Ranking antibody variants against a phage gp6-like head-tail connector protein

The target is a phage gp6-like head-tail connector protein from Bacillaceae, or possibly one domain of it: MGEEQLEGLRDQLKSYLHITWNEEDATLLDKVKEGIAYLDDIAGTKIDYTTDLKAKPLLMDYGRYAYNHSLELFEINFERELFKLSLREGINAYEATNTEAGS

The starting binder is an antibody Fv: VH: QVQLQQWGAGLLKPSETLSLTCAVYGGSLSGHRLSWIRQPPGKGLEWIGEIILGGITAYNPSLKSRVTMSVDTSKNQFSLKVSSVTAADTAVYFCARQKISGPGNIVWGKGTTVTVSS VL: QSVLTQPPSASGTPGQRVSISCSGSSSNIGNHPVWWYQQLPGTAPKLLIFNNNNRPSGVPDRFSGSKSGTSASLAISGLRSEDEADYYCAASDEELVARVFGTGTKVTVL

Co-folded model of the target and the binder:
Amino acid sequence: MGEEQLEGLRDQLKSYLHITWNEEDATLLDKVKEGIAYLDDIAGTKIDYTTDLKAKPLLMDYGRYAYNHSLELFEINFERELFKLSLREGINAYEATNTEAGS
Amino acid sequence: QVQLQQWGAGLLKPSETLSLTCAVYGGSLSGHRLSWIRQPPGKGLEWIGEIILGGITAYNPSLKSRVTMSVDTSKNQFSLKVSSVTAADTAVYFCARQKISGPGNIVWGKGTTVTVSS
Amino acid sequence: QSVLTQPPSASGTPGQRVSISCSGSSSNIGNHPVWWYQQLPGTAPKLLIFNNNNRPSGVPDRFSGSKSGTSASLAISGLRSEDEADYYCAASDEELVARVFGTGTKVTVL
């Protein structure tokens, strides 16, 4: 994800949270980056959150839980959706790199 | 070299709880899918369930009311329990660990034969 | 109950090509990668193909996989006696929120 795309996702998170001020922009961007890293680890691949209509809502809800200091509940409340994310994309994206990881 | 060693009671009576443990040697639990699969005598493979990322779980819908899985990170182990067993639960049970970021990297245990007597 | 269907058996003579089909649906093969496992008698399954058509290190190139629509196929070219085994396809199923295995195919080398 490029910096412009990350800022676009941060702005979508601001809209989702009804945040109209800019003083938290750096903190919200960090939460978006953290959410991407977390969800990419579950999927086992890097996801394009600008085009993936099923993964983007998970990223926005990750950001909402993080912003509201409730992140410990995110895995509990989204367990089914997170497991579904793990089933559809991680297997596809890492084939070219698995020869470095083992044999 | 990563190896999985599995153990548990191999002979059960109906209604008892099946309990199996799988230990990982030479590798970690984190970053991996931790799965249980079974195979009744002369039949095919059946996925029982798996754990990812320290606790996200899913179970085969046909078994989920009777199945629980857990992870003990301090012992580098993961476990399977199947309650209220019947003869239909007689099978060889396998554990498996699959790397999330490299899914062609999978290691299986050797299997544990579980027999539910009549 | 299995959601992925395979023929119960297939056979060939040494050197022949044998193909094994795996029939599923849009909730599994149609939207998710297919895996193939070989199981020799009395052993744990061994991964042959992941992500539809990729071979792990150590798997001979005479094993190949393909996928079209809601079906997948494993081909064994140059059949050898050591290929006599059970073969299973597998995929994730997004409606069941589970991994599913095919019904299995016993390959016999004549």
């Amino acid at each position: 994800m490029g910096e412009e795309q990350l800022e676009g996702l941060r702005d979508q998170l601001k809209s989702y949270l009804h945040i109209t001020w800019n003083e938290e922009d750096a903190t919200l961007l960090d939460k978006v980056k953290e959410g991407i890293a977390y969800l990419d680890d579950i999927a086992g691949t890097k996801i394009d959150y600008t085009t993936d209509l099923k993964a983007k809502p998970l990223l926005m809800d990750y950001g909402r839980y993080a912003y509201n200091h409730s992140l410990e509940l995110f895995e509990i409340n989204f367990e089914r959706e997170l497991f579904k994310l793990s089933l559809r994309e991680g297997i596809n994206a890492y084939e070219a790199t698995n020869t470095e990881a083992g044999s | 070299q990563v190896q999985l060693q599995q153990w548990g009671a191999g002979l059960l009576k109906p209604s008892e709880t099946l309990s199996l443990t799988c230990a990982v040697y030479g590798g970690s639990l984190s970053g991996h899918r931790l799965s249980w699969i079974r195979q009744p005598p002369g039949k095919g493979l059946e996925w029982i369930g798996e754990i990812i990322l320290g606790g996200i779980t899913a179970y085969n819908p046909s078994l989920k009311s009777r199945v629980t899985m857990s992870v003990d990170t301090s012992k580098n182990q993961f476990s399977l329990k199947v309650s209220s067993v019947t003869a239909a639960d007689t099978a060889v049970y396998f554990c498996a660990r699959q790397k999330i970021s490299g899914p062609g990297n999978i290691v299986w245990g050797k299997g544990t034969t579980v027999t539910v007597s009549s | 109950q299995s959601v992925l269907t395979q023929p119960p058996s297939a056979s060939g003579t040494p050197g022949q090509r044998v193909s094994i089909s795996c029939s599923g649906s849009s909730s599994n093969i149609g939207n998710h990668p297919v895996w193939w496992y070989q199981q020799l008698p009395g052993t744990a399954p061994k991964l042959l193909i992941f992500n539809n058509n990729n071979r792990p290190s150590g798997v001979p190139d005479r094993f190949s996989g393909s996928k079209s629509g809601t079906s997948a196929s494993l081909a064994i070219s140059g059949l050898r006696s050591e290929d006599e085994a059970d073969y299973y396809c597998a995929a994730s199923d997004e409606e069941l929120v589970a991994r599913v295995f095919g019904t299995g195919t016993k390959v016999t080398v004549l």

The site is largely helical, with hydrophobic I42, L82, F83 and L87 among charged residues such as E79, R80, K84 and, in a loop, E89. Target residues have no prefix, while H: and L: mark the binder's heavy and light chains, each numbered sequentially. At the start, CDR-H2 lies against I42 and F83, and CDR-L3 meets F83 and L87. All structures and changes in binding here are computed, not measured.

The first candidate makes the changes H:R33L and L:R99W, and is a far poorer predicted binder than the start. H:R33 in CDR-H1 originally hydrogen-bonds to S86, while L:R99 in CDR-L3 grazes L87. Both charged side chains become hydrophobic, but the variant cannot be placed reliably, so its new contacts are unknown.

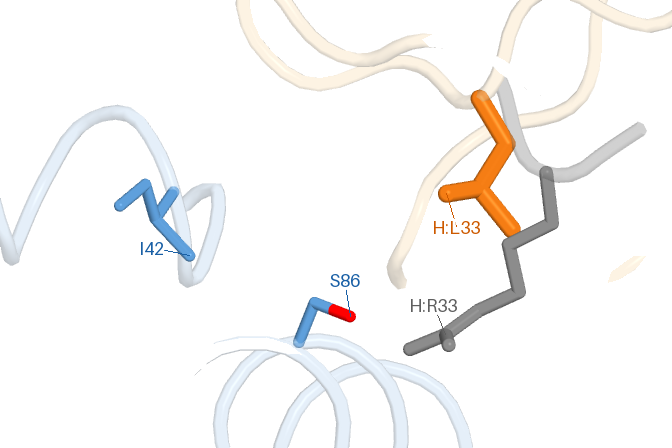
H:R33L near target I42 and S86, with the old side chain gray, the new one orange and target residues blue. Only one of the repeated predictions is pictured each time, with dashes for its possible hydrogen bonds; the text counts only contacts that most of the models share.

Pairing H:R33S with H:G104N leaves predicted binding about level, and the start remains the running best. Serine gives up the S86 hydrogen bonds, and neither residue at H:104 makes a lasting contact. Elsewhere, L:W35 gains a hydrogen bond and L:R99 a salt bridge to E89, which may compensate. Losing H:R33 is therefore not always costly.

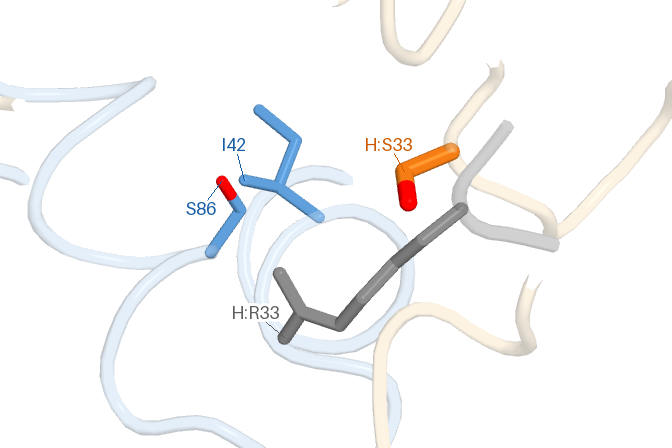
H:R33S beside target I42 and S86.

With H:L53P and L:V97A, the candidate comes out behind in the prediction. In the start, H:L53 rests on I42, and L:V97 on R80, F83 and K84. No dependable structure emerges for the variant. Reduced hydrophobic cover, or proline's constraint on CDR-H2, could be responsible.

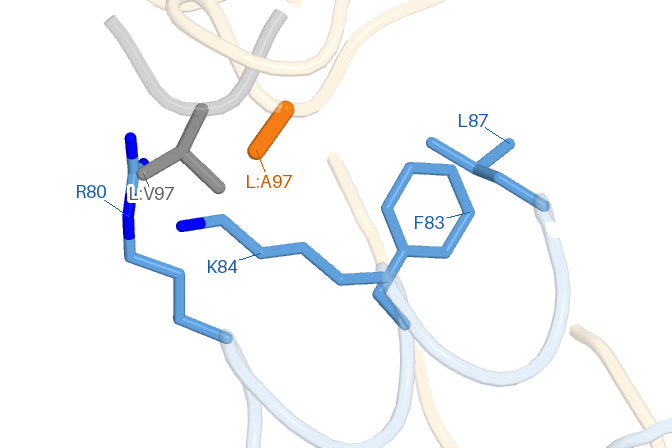
L:V97A with target R80, F83, K84 and L87.

The candidate carrying H:A58G and H:G102R is a far better predicted binder. Glycine at H:58 only brushes F83, where alanine packs against it, and H:102 in CDR-H3 has no stable contact before or after. The binder shifts, however, and L:W35 and L:S92 both gain hydrogen bonds to E89. The benefit may thus be indirect, and cannot be assigned to either change. Both carry forward in the new running best.

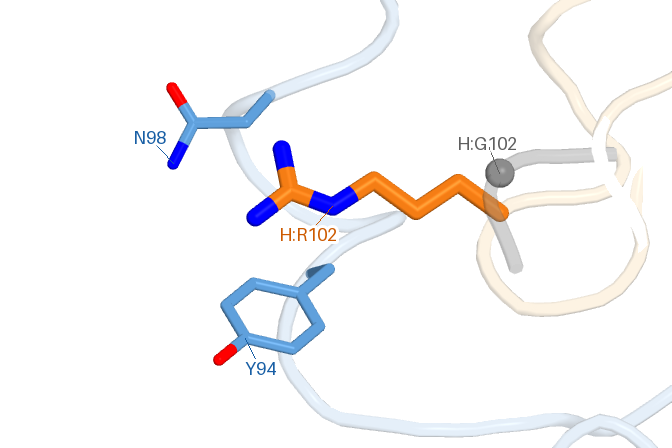
H:G102R near target Y94 and N98.

Introducing H:I56R and H:T57R is predicted to be severely damaging. In the running best, H:I56 nestles among I42, E75, L82 and F83, while H:T57 hydrogen-bonds to E79 through backbone and side chain. The variant has no trustworthy placement. Despite the acidic residues nearby, two long, charged side chains probably fit poorly on this close-packed, largely hydrophobic patch.

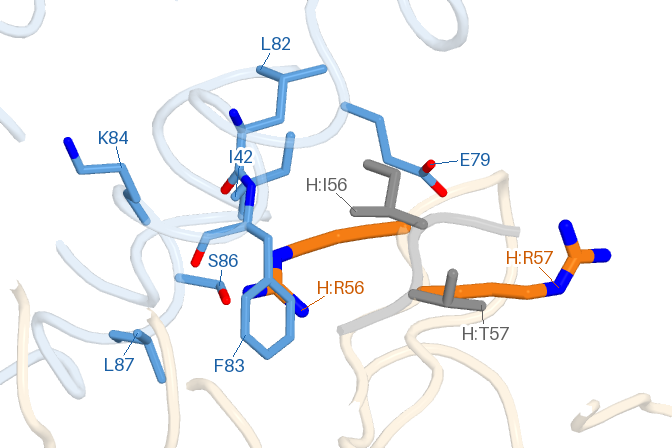
H:I56R and H:T57R laid onto the earlier design's pose, near target I42, E79, L82 and F83.

Together, H:R102E and L:S92A are predicted to be tolerated, without enough difference to be kept. Neither charge at H:102 engages the target steadily. Alanine at L:92 still sits against L87 but loses serine's hydrogen bonds to E89 and the L87 backbone. As the binder moves, L:H32 bonds to that backbone instead, perhaps offsetting the loss, while H:K64 approaches the like-charged R80.

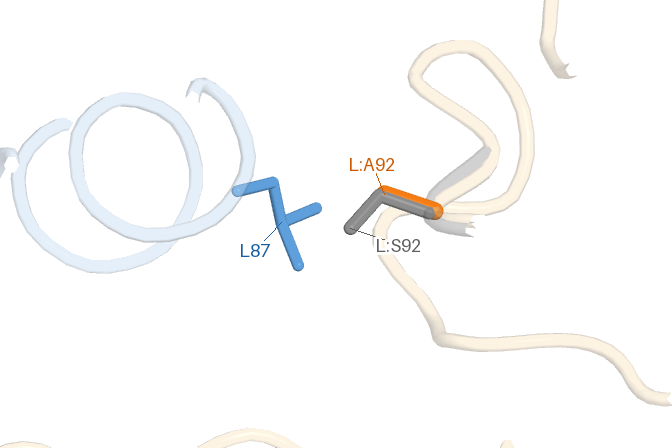
L:S92A beside target L87, with the old binder laid onto the new pose.

H:S28Q with L:A98Y falls far behind in the prediction. The original residues make only glancing contact, H:S28 with target S103 and L:A98 with L87, and the variant's position is uncertain. Tyrosine might crowd CDR-L3, but the contacts do not establish a cause.

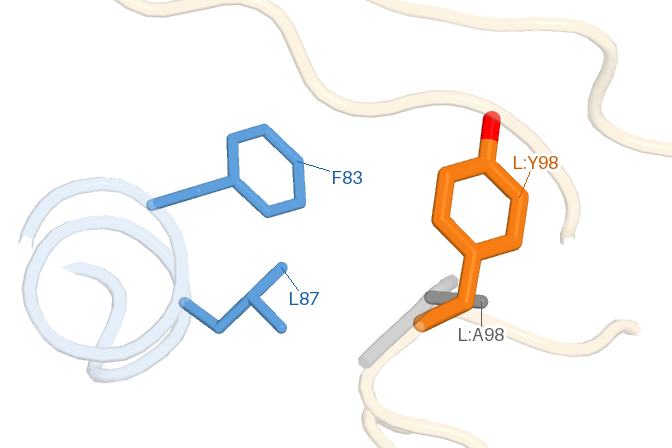
L:A98Y laid onto the earlier design's pose, near target F83 and L87.

The changes H:K99H and L:E94L are predicted to be advantageous. Glutamate at L:94 merely skims K84, whereas leucine packs against L87, a natural hydrophobic partner. H:99 loses a faint contact with target G102. The binder also repositions, bringing H:I100 onto I42 and G44 and H:S101 onto G44, while L:P33 leaves I91. Added packing from both chains plausibly explains the gain, and both changes join the running best.

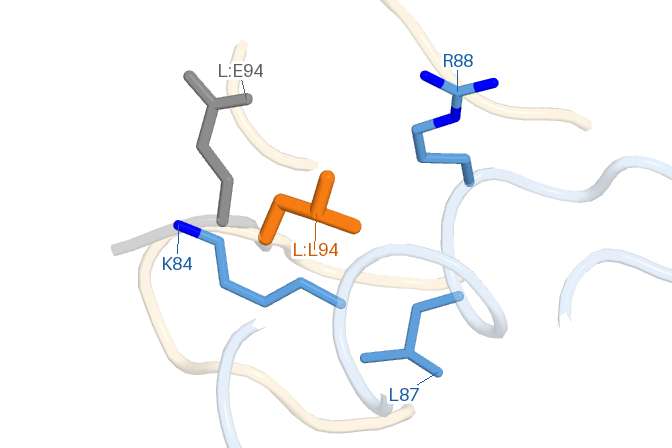
L:E94L with target K84, L87 and R88.

Combining H:R102M and L:S92Y gives a much poorer predicted binder. H:R102 now lies against Y94 in the running best, a contact methionine does not keep. Tyrosine at L:92 reaches L87 and I91 but lacks serine's hydrogen bonds. Although L:P33 regains I91, L:W35 and L:R99 lose their polar links to E89, suggesting that the extra packing is a poor trade.

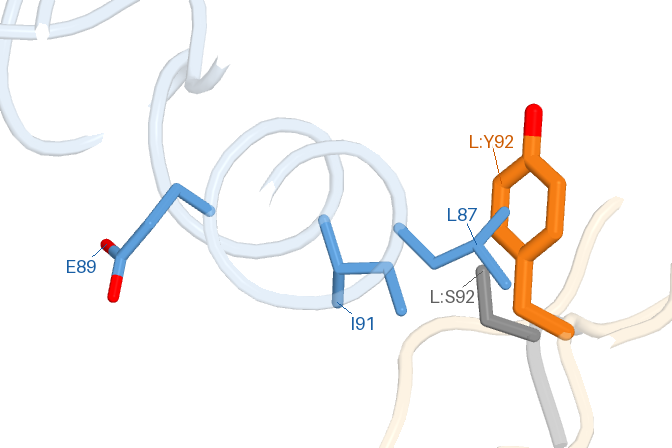
L:S92Y among target L87, E89 and I91.

When L:H32P accompanies L:S92Y, the candidate comes out far behind in the prediction. Position L:32 swaps light contact with L87 and R88 for light contact with I91. Tyrosine still meets L87, but the same bonds to E89 and the L87 backbone disappear. The repeated pattern suggests that a bulky ring at L:92 displaces the light chain, although neither candidate tests it alone.

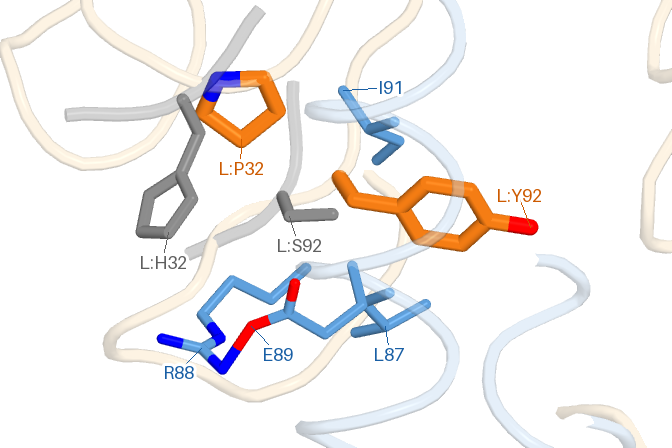
L:S92Y and L:H32P near target L87, R88, E89 and I91.

The pair L:N51T and L:D93S is predicted to be damaging. Local contacts do not explain this: L:51 has no persistent partner either way, and L:93 stays at the edge of L87. The cost may come from an accompanying shift, which removes H:R33 packing on S86, H:I100 packing on I42 and the L:W35 hydrogen bond to E89.

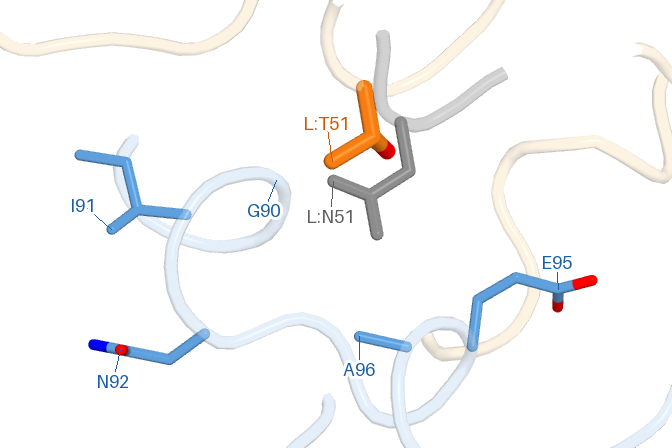
L:N51T near target I91, N92 and E95.

Changes L:P33G and L:N51G make little difference to predicted binding, so the running best stands. Proline's packing against E89 gives way to slight contact with I91 and E95, and glycine at L:51 just reaches Y94. Neither original side chain appears essential.

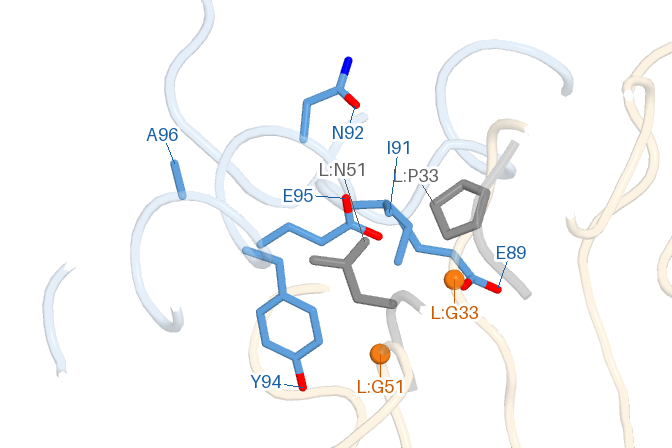
L:P33G and L:N51G with target E89, I91, Y94 and E95.

A candidate with H:I56L and L:V97A is a poorer predicted binder. Leucine keeps I42 and L82 but exchanges E75 and F83 for E79. Alanine retains K84 while losing R80 and F83, and H:I100 also slips off I42. Both changes withdraw packing from F83, so even conservative changes in branching and size may matter around this ring.

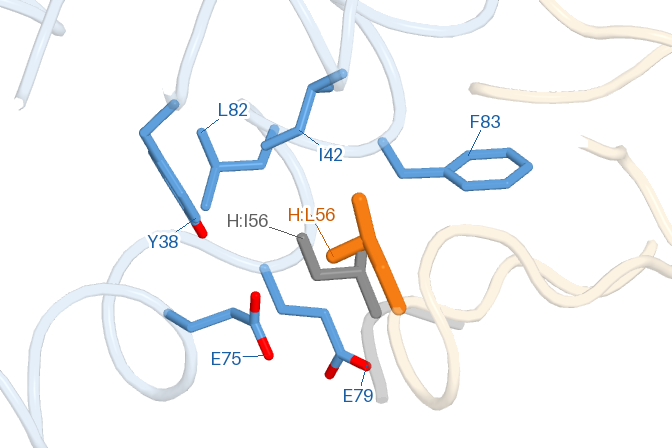
H:I56L among target I42, E75, E79, L82 and F83.

The prediction puts L:S92N with L:L94D behind the running best. Asparagine preserves serine's contacts with L87 but not its bond to E89, and aspartate loses leucine's packing on L87. L:H32 gains contacts with R88, apparently too little to compensate. Since the earlier alanine candidate also lacks the L:92 bond to E89 yet holds level, replacing the hydrophobic L:L94 is a reasonable suspect.

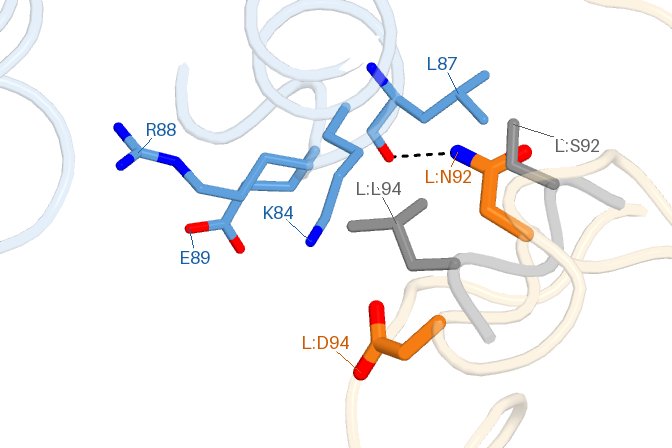
L:S92N and L:L94D near target K84, L87, R88 and E89.

With L:N51H and L:N54D, predicted binding is essentially unchanged, and neither is kept. Histidine gains fleeting contact with E89 and Y94, while aspartate loses a marginal contact with A96. These CDR-L2 positions seem peripheral to the interface.

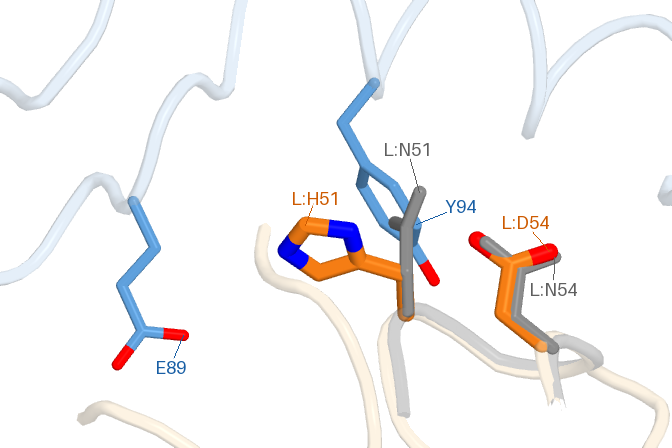
L:N51H and L:N54D near target E89 and Y94, with the old binder laid onto the new pose.

The best design overall carries H:A58G, H:K99H, H:G102R and L:E94L. It is a far better predicted binder than the start, with a moderately confident modelled interface.

Its sequence is: VH: QVQLQQWGAGLLKPSETLSLTCAVYGGSLSGHRLSWIRQPPGKGLEWIGEIILGGITGYNPSLKSRVTMSVDTSKNQFSLKVSSVTAADTAVYFCARQHISRPGNIVWGKGTTVTVSS VL: QSVLTQPPSASGTPGQRVSISCSGSSSNIGNHPVWWYQQLPGTAPKLLIFNNNNRPSGVPDRFSGSKSGTSASLAISGLRSEDEADYYCAASDLELVARVFGTGTKVTVL

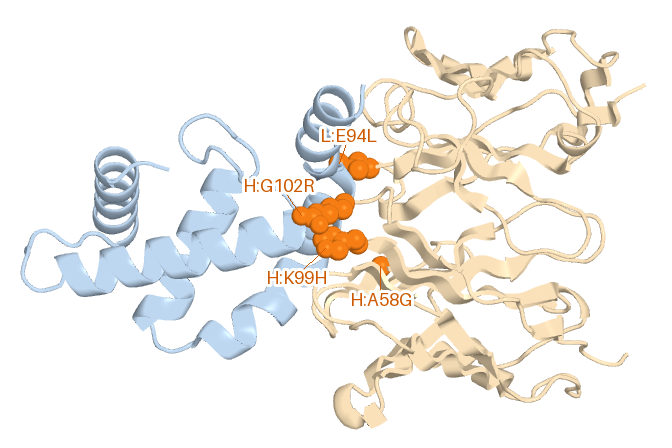
The whole final complex, with the target pale blue, the binder pale orange and side chains that differ from the start as orange spheres.

Against this target, the predictions favor closely fitted hydrophobic packing on the helices, bordered by hydrogen bonds. The I42, L82 and F83 patch suits branched aliphatic side chains at H:L53, H:I56, H:I100 and L:V97, with H:W47 and H:E50 also covering F83. Leucine at L:94 suits L87. Among polar contacts, H:T57 pairs with E79, and E89 takes hydrogen bonds from L:W35 and L:S92 and a salt bridge from L:R99. H:R33 bonds to S86 but appears replaceable when other contacts form.

Because the changes come in pairs, advice on single positions remains an inference. The predictions favor keeping L:92 and L:98 small, and avoiding arginines at H:56 and H:57, an acidic residue at L:94, reduced packing on F83, and changes that pull the light chain's polar groups away from E89.